# Designing a nanobody against LYR motif-containing protein 9

The target is LYR motif-containing protein 9 from Digenea.

Target sequence: MSTPRTPLGLYLYLLRKVRQLPPDVQEHYRHHIRQQFNSHADEDDAGRIQQIIHKAVDDMNWLLKKVRIEFTKNLF

Starting nanobody, numbered sequentially along the chain: EVQLVESGGGLVQAGGSLRLSCAASGRTFGIIAMGWFRQAPGKERTFVARINRKDGSTYYADSVKGRFTISRDNAKNTVYLQMNSLKPEDTAIYYCAADVKISPYEEEFYWGQGTQVTVSS

Co-folded model of the target and the binder:
């Protein structure tokens, strides 16, 4: 619902959003999200953390938009 | 917060028919459209058919026009895909999908688990 501001908030937000992706790719993105969270666990620069969050949210929203466009692109 | 459950998949000879069902539950009043996608192993998912809630209008991928019919039972919150004149290239996992309006400015997309359709020659 709300845009995440922390790494843990981002992780949970992305896992919720993954359920809107096509089923065949959900486990791939779940795994990727988990790996990214673990690989950035030691990041403590506030500016870098916000950049990571902003990009991750934007990337997920682009994926979801592409799915919806495919479903609706052939409206009469 | 919408759950979709497909059923009706199976093995069928070329030229045969199957009817898929997708039952929706949860906050179904927000559904604005339901439909079907399909995906063969190793291939990209492709659109099959859609039915719009407001006017019941339907749309089909060219590859299935004239052979597949999507319909809805509003009382059961269920959509159906009647598949006739099946061909081996129709072999795929068929996924039900729903576009749901959750606020005036936000929509969420929901998927079923998929049901396998195998058309043997």
């Amino acid at each position: 619902m709300s845009t995440p501001r922390t790494p843990l908030g981002l992780y949970l937000y992305l896992l919720r959003k993954v359920r809107q992706l096509p089923p065949d790719v959900q486990e791939h993105y779940r795994h990727h999200i988990r790996q990214q969270f673990n690989s950035h666990a030691d990041e403590d620069d506030a500016g870098r953390i916000q950049q990571i969050i902003h990009k991750a949210v934007d990337d997920m929203n682009w994926l979801l938009k592409k799915v919806r466009i495919e479903f609706t692109k052939n409206l009469f | 917060e919408v759950q979709l459950v497909e059923s009706g998949g199976g093995l069928v000879q070329a030229g045969g028919s199957l009817r898929l069902s997708c039952a929706a539950s949860g906050r179904t009043f927000g559904i604005i459209a339901m439909g079907w996608f399909r995906q063969a192993p190793g291939k990209e998912r492709t659109f099959v058919a859609r039915i719009n809630r407001k006017d019941g209008s339907t749309y089909y991928a060219d590859s299935v026009k004239g052979r597949f019919t999507i319909s809805r039972d509003n009382a059961k919150n269920t959509v159906y895909l009647q598949m006739n004149s099946l061909k081996p290239e129709d072999t795929a996992i068929y996924y039900c999908a729903a576009d749901v309006k959750i606020s005036p400015y936000e929509e969420e997309f929901y998927w079923g688990q998929g049901t396998q359709v195998t058309v043997s020659s």

Nothing here is measured in a laboratory: the structures are computed, and each effect is judged from the modelled interface.

## The CDR loops around the target's Phe71

Does predicted binding get worse or better with p.Ile102Val and p.Phe109Met? Better, most likely. Both changes lie in the binder's CDR3, where residue 102 makes no lasting contact before or after. Phe109 lies against the target's Val67 and Phe71, with a backbone hydrogen bond to Gln20. Met109 touches Arg68 and Phe71 instead, without that bond in this model. Flexible methionine may fit here more easily than a rigid ring, though the round cannot separate the changes. Both carry forward.

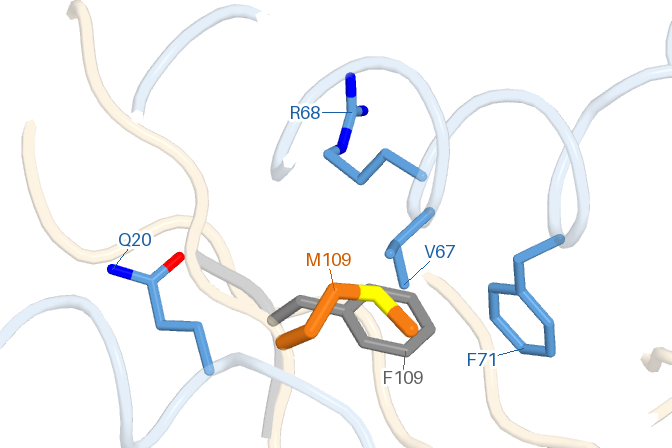
The p.Phe109Met change beside the target's Gln20, Val67, Arg68 and Phe71, with the old side chain gray, the new one orange and target residues blue. These views use one predicted model apiece and draw its polar contacts as dashes; the discussion ignores those that don't recur across predictions.

Does modelled binding rise after p.Arg50Asn? Yes, it rises. At this CDR2 position, either residue hydrogen-bonds to the backbone of the target's Phe71 and rests against that residue, but asparagine trades a contact with Thr72 for one with Leu75. The binder's Ala33 shifts from Phe71 to Phe76, Asn52 also reaches Phe76, and Ala97 meets Phe71. A shorter polar side chain probably lets these hydrophobic residues settle closer while preserving the bond. Asn50 joins the best design so far.

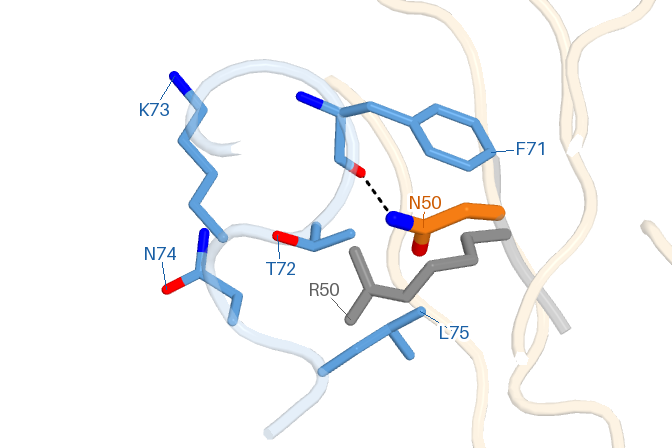
The p.Arg50Asn change with target residues Phe71 through Leu75.

How do p.Met34Phe and p.Asn50Ile affect predicted recognition of the target? It suffers badly. The binder's residue 34, in CDR1, only grazes the target's Phe71 in either form. Ile50 still touches Phe71 and Leu75, but its side chain cannot make the hydrogen bond, and the binder's Ala33 and Asn52 lose Phe76. The missing bond is a plausible cause, although a bulky ring at 34 could also disturb the fold. Neither change is kept.

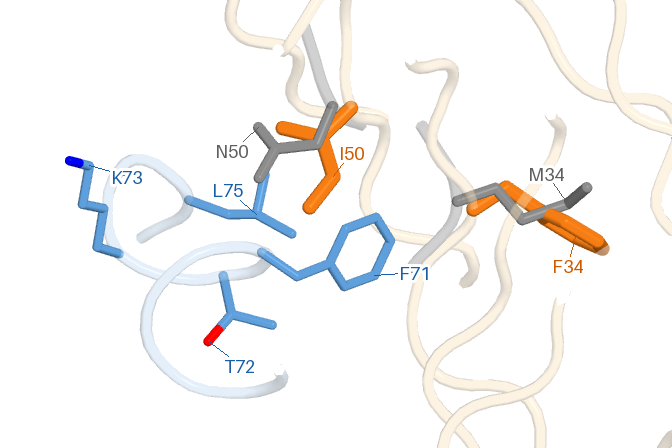
The p.Asn50Ile and p.Met34Phe changes with the target's Phe71, Thr72, Lys73 and Leu75.

Is binding expected to be worse or better with p.Ala97Gly? Most likely neither. Removing this methyl group at the base of CDR3 leaves almost no contact with the target's Phe71. The binder's Asn50 also stops packing there, but gains a hydrogen bond to the backbone of the target's Lys73, which the binder's Phe47 now touches. These gains and losses may balance. Ala97 stays.

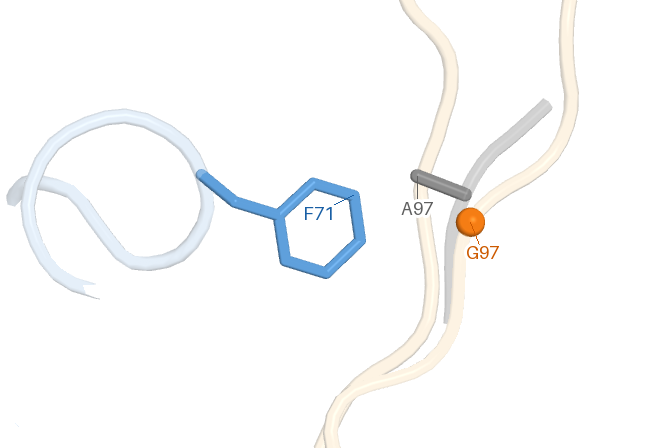
The p.Ala97Gly change beside the target's Phe71.

Does predicted binding rise after p.Asn50Arg, p.Glu107Ser and p.Met109Leu? No, it falls steeply. The binder's Arg50 keeps the hydrogen bond to the target's Phe71, but the Phe76 contacts disappear, consistent with the earlier comparison at this position. Ser107 hydrogen-bonds to the target's Arg68, which Glu107 lay against, but gives up a complementary charge. Leu109 gains the target's Val67 and loses Gln20, where Met109 packs and makes a backbone hydrogen bond in the best design so far. Any of these could contribute, and all are dropped.

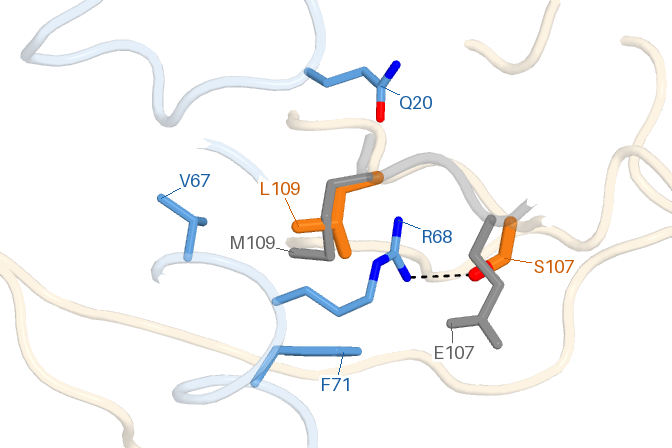
The p.Met109Leu and p.Glu107Ser changes with the target's Gln20, Val67, Arg68 and Phe71.

What do p.Ile32Val, p.Asn50Leu and p.Glu107Ser do to modelled recognition? It suffers greatly. The variant cannot be placed reliably on the target, so only the old contacts offer clues. The binder's Ile32 in CDR1 touches the target's Phe76, Asn50 bonds to the Phe71 backbone, and Glu107 lies against Arg68. Shortening the first, making the second nonpolar and neutralising the third could each weaken the interface. The best design so far stands.

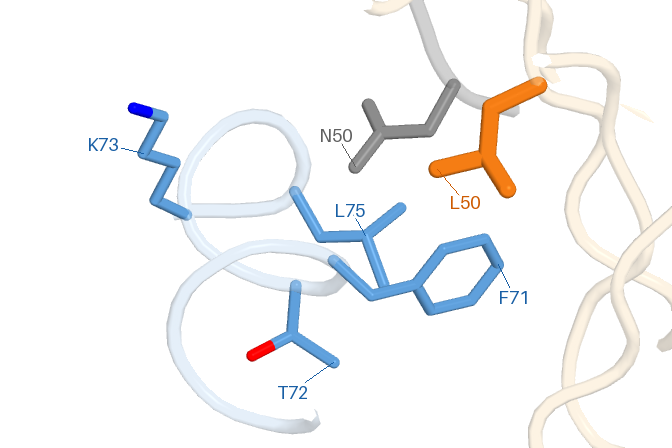
The p.Asn50Leu change with the target's Phe71, Thr72, Lys73 and Leu75.

## CDR3 beside the target's Gln20 and Arg68

Would p.Glu108Lys make predicted binding worse or better? Much worse, most likely. Both side chains at this binder position touch the target's Gln20. With lysine, however, the binder's Met109 loses its backbone hydrogen bond to Gln20, and Ala33 and Asn52 lose Phe76. A salt bridge gained between the binder's Asp99 and the target's Arg68 does not compensate. The target's Arg16 is nearby, so an acid plausibly suits this spot better than another positive charge. Glu108 remains.

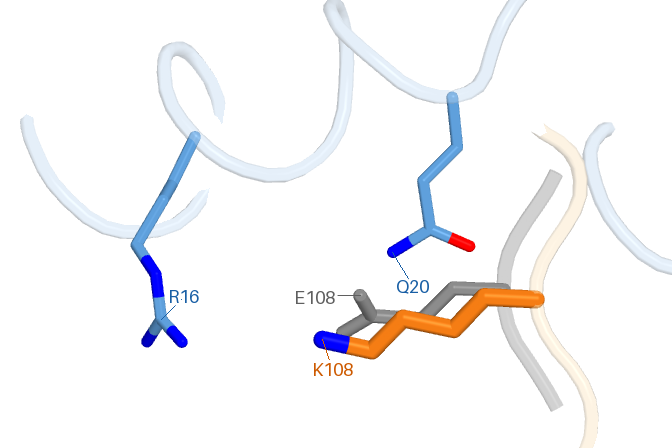
The p.Glu108Lys change with the target's Arg16 and Gln20.

Is binding expected to rise after p.Ala33Gly, p.Glu107Arg and p.Glu108Gly? No, it falls sharply. The binder's Gly33 lacks the methyl group that touched the target's Phe76. Arg107 puts a positive charge close to the target's Arg68, and Gly108 hardly reaches Gln20, while the backbone bond from the binder's Met109 disappears. Lost packing and repulsion are both reasonable explanations, but their shares are unknown. None of the changes carries forward.

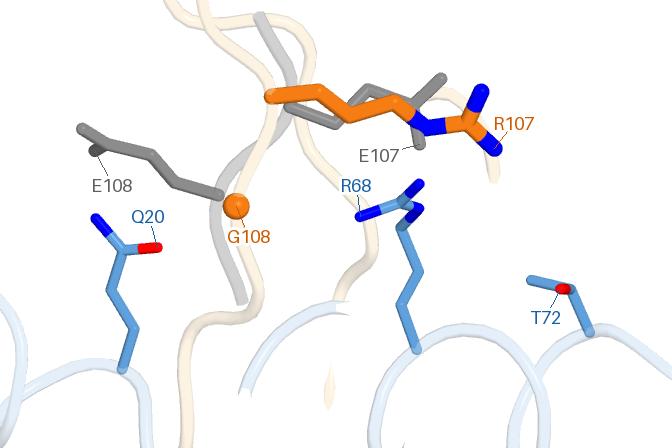
The p.Glu107Arg and p.Glu108Gly changes with the target's Gln20, Arg68 and Thr72.

## The surface facing the target's Phe71 to Phe76

What happens to predicted recognition with p.Gly35Ile and p.Thr58Val? It suffers severely, and the model finds no dependable arrangement of the complex. The binder's Gly35 only brushes the target's Phe71, as Thr58 in CDR2 does Leu75. Such light contact need not mean spare room: isoleucine at 35 may crowd the space that the Phe71 ring occupies. Valine at 58 is similar in size to threonine but lacks its hydroxyl, and its part is unresolved. Both changes are discarded.

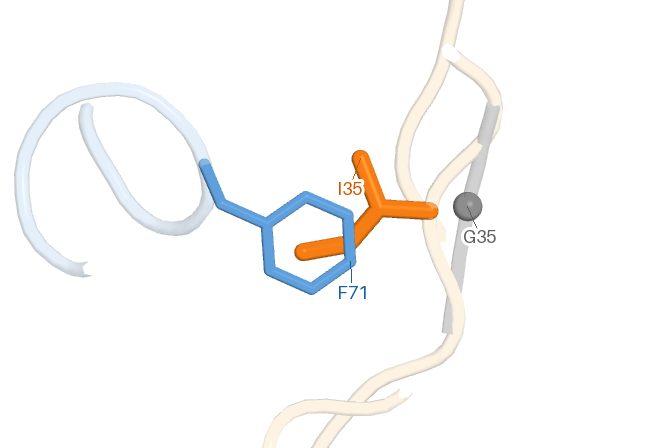
The p.Gly35Ile change, overlaid on the earlier design's pose, beside the target's Phe71.

Does modelled binding get worse or better with p.Ala97Val? Most likely neither. Valine touches the target's Phe71 as alanine does, while the binder's Met109 gains Val67 and Asn52 loses Phe76. Together with the glycine round, this suggests that position 97 accepts several small side chains without a clear preference. Ala97 is retained.

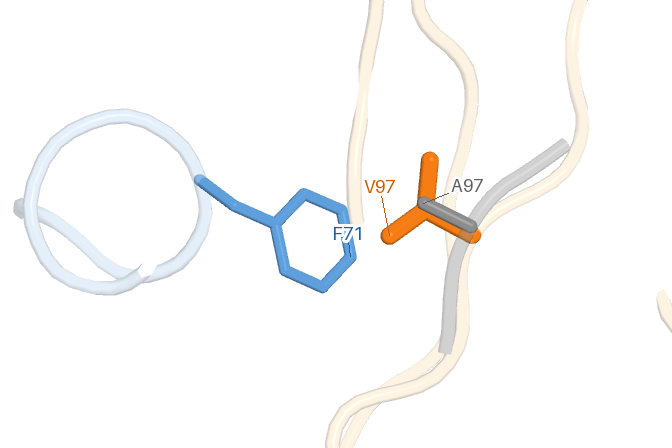
The p.Ala97Val change beside the target's Phe71.

Does predicted binding rise after p.Tyr59Leu and p.Met109Tyr? No, it drops a long way, and no trustworthy pose emerges. The binder's Tyr59 in CDR2 lies against the target's Asn74 and hydrogen-bonds to it, a bond that leucine's side chain cannot make. Tyr109 puts a rigid ring and a hydroxyl where methionine fits among the target's Gln20, Arg68 and Phe71. Crowding there is plausible, but the round isolates neither change, and neither is kept.

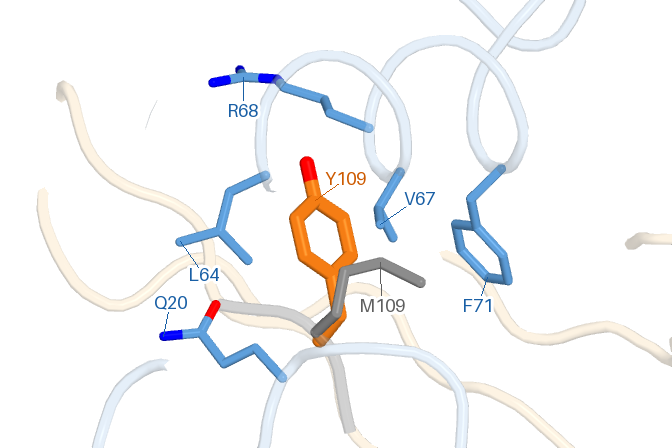
The p.Met109Tyr change with the target's Gln20, Leu64, Val67, Arg68 and Phe71.

How is recognition expected to respond to p.Asn50Met, p.Thr58Leu and p.Met109Asn? It suffers heavily, again without a reliable pose. The binder's Met50 cannot replace asparagine's hydrogen bond to the target's Phe71 backbone, and Asn109 brings a short polar group to a largely hydrophobic contact with the same residue. Leu58 adds bulk where threonine scarcely meets the target's Leu75. The first two changes seem to mismatch the local chemistry, though blame cannot be assigned. The best design so far is unchanged.

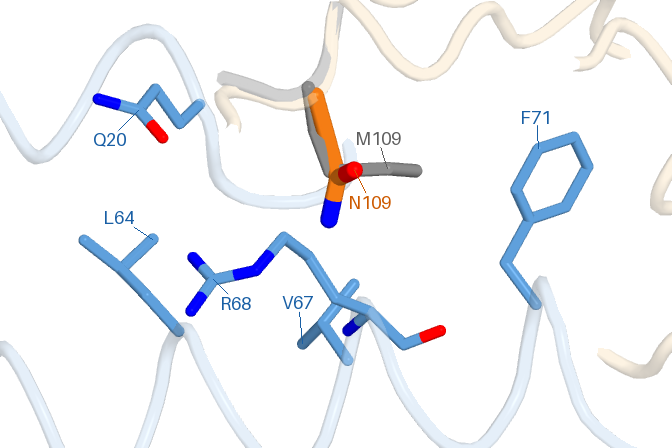
The p.Met109Asn change, overlaid on the earlier design's pose, with the target's Gln20, Leu64, Val67, Arg68 and Phe71.

## CDR2 and CDR3 along the target's helices

Is predicted binding worse or better with p.Arg53Trp, p.Tyr59Ser and p.Asp99Leu? Better, most likely. The binder's residue 53, in CDR2, has no persistent target contact in either form. Ser59 still touches the target's Asn74 without tyrosine's hydrogen bond, so that bond appears dispensable here. Asp99 lies against the target's Phe71 and Thr72, whereas Leu99 lies against Phe71 and Arg68.

Leucine may suit the aromatic ring and arginine's hydrocarbon stem better than a charged group does. The binder's Ala33 also regains Phe71, Met109 reaches Val67, and framework Arg45 forms a salt bridge with the target's Glu70. The credit belongs to the three changes together, and all carry forward.

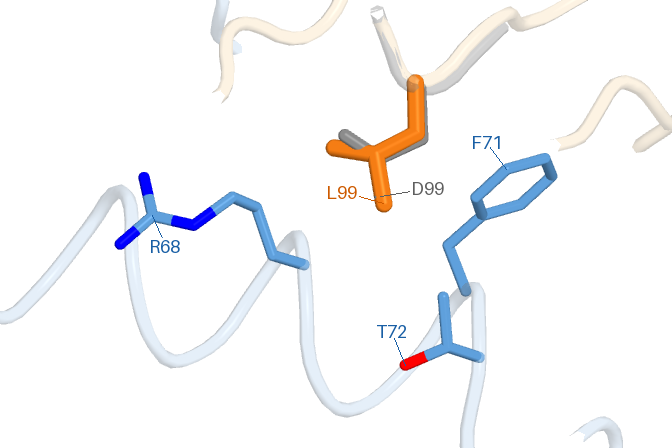
The p.Asp99Leu change with the target's Arg68, Phe71 and Thr72.

Does modelled binding rise after p.Gly35Leu, p.Ser57Ala and p.Leu99Ile? No, it falls steeply, leaving the pose uncertain. The binder's Ser57 makes only a glancing contact with the target's Leu75. Ile99 remains hydrophobic but branches nearer the backbone, which could alter the fit against the target's Arg68 and Phe71. Leu35 again puts bulk in place of glycine beside Phe71, making crowding a recurring suspect, although never tested alone. All three changes are dropped.

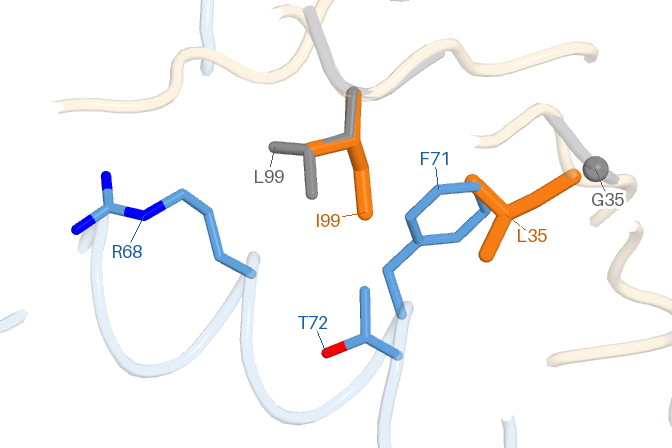
The p.Leu99Ile and p.Gly35Leu changes, overlaid on the earlier design's pose, with the target's Arg68, Phe71 and Thr72.

What effect do p.Ser59Tyr, p.Leu99Asp and p.Met109Phe have on predicted recognition? It suffers greatly. Each restores a starting residue of the binder. Tyr59 touches the target's Asn74 without recovering its hydrogen bond, and Asp99 has the same neighbours as leucine, Arg68 and Phe71. Phe109 keeps the backbone bond to Gln20 but no longer packs against Gln20 or Arg68. These modest contact differences do not fully explain so large a fall, though it agrees with the rounds that introduced Leu99 and Met109. The reversions are not kept.

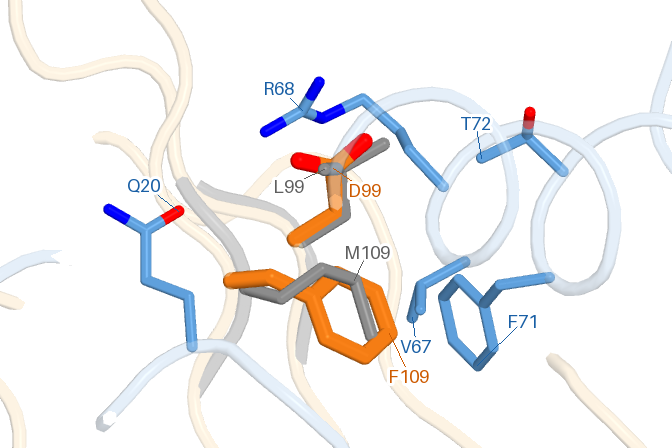
The p.Met109Phe and p.Leu99Asp changes with the target's Gln20, Val67, Arg68, Phe71 and Thr72.

Is binding expected to get worse or better with p.Glu108Ile? Worse, most likely. Isoleucine still touches the target's Gln20, but the binder's Met109 loses its backbone hydrogen bond there, and Ser59 loses the target's Asn74. That bond also vanishes in the variants with lysine or glycine at 108, suggesting that glutamate helps position this stretch of CDR3. Glu108 stays.

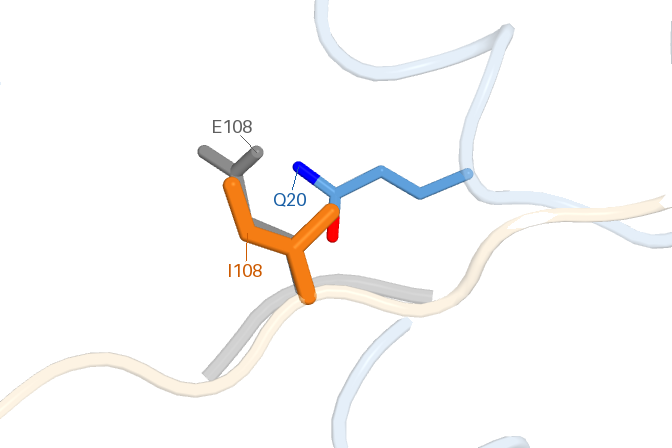
The p.Glu108Ile change beside the target's Gln20.

## What the target wants from a binder

The best design overall carries p.Arg50Asn, p.Arg53Trp, p.Tyr59Ser, p.Asp99Leu, p.Ile102Val and p.Phe109Met. Its interface is modelled with confidence, and it is predicted to bind far better than the starting nanobody.

Final sequence: EVQLVESGGGLVQAGGSLRLSCAASGRTFGIIAMGWFRQAPGKERTFVANINWKDGSTSYADSVKGRFTISRDNAKNTVYLQMNSLKPEDTAIYYCAALVKVSPYEEEMYWGQGTQVTVSS

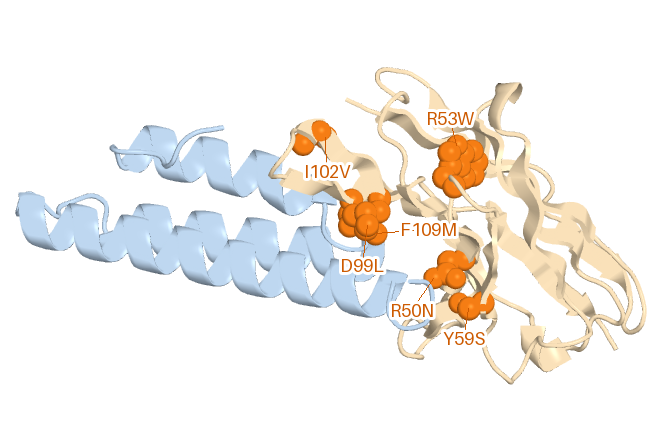
The whole final complex, with the target pale blue, the binder pale orange and side chains that differ from the start as orange spheres.

The predictions favor a close, mostly hydrophobic fit around the target's Phe71, supplied by the binder's Ala33, Phe37, Ala97, Leu99 and Met109. Position 97 also accepts glycine or valine. At 50, they favor a short polar side chain that bonds to the Phe71 backbone and leaves Ala33 and Asn52 able to reach Phe76. The support for Leu99, Met109 and Ser59 comes from combined changes, and Trp53 and Val102 have no evident role in contact.

On the target's other helical stretch, the models favor Glu108 and Met109 against Gln20. The binder's framework Trp111, unchanged throughout, lies along Gln20 to Pro23 and hydrogen-bonds to the target's backbone. Complementary charges surround this core: the binder's Glu1 and Glu106 pair with the target's Arg16 and Lys17, and its Arg45 pairs with Asp24 and Glu70.

The clearest thing to avoid is replacing Glu108, with lysine especially and also with isoleucine. Less certainly, because these changes come in groups, the predictions disfavor bulk at 35, nonpolar side chains at 50, loss of the acid at 107, and aromatic or short polar side chains at 109.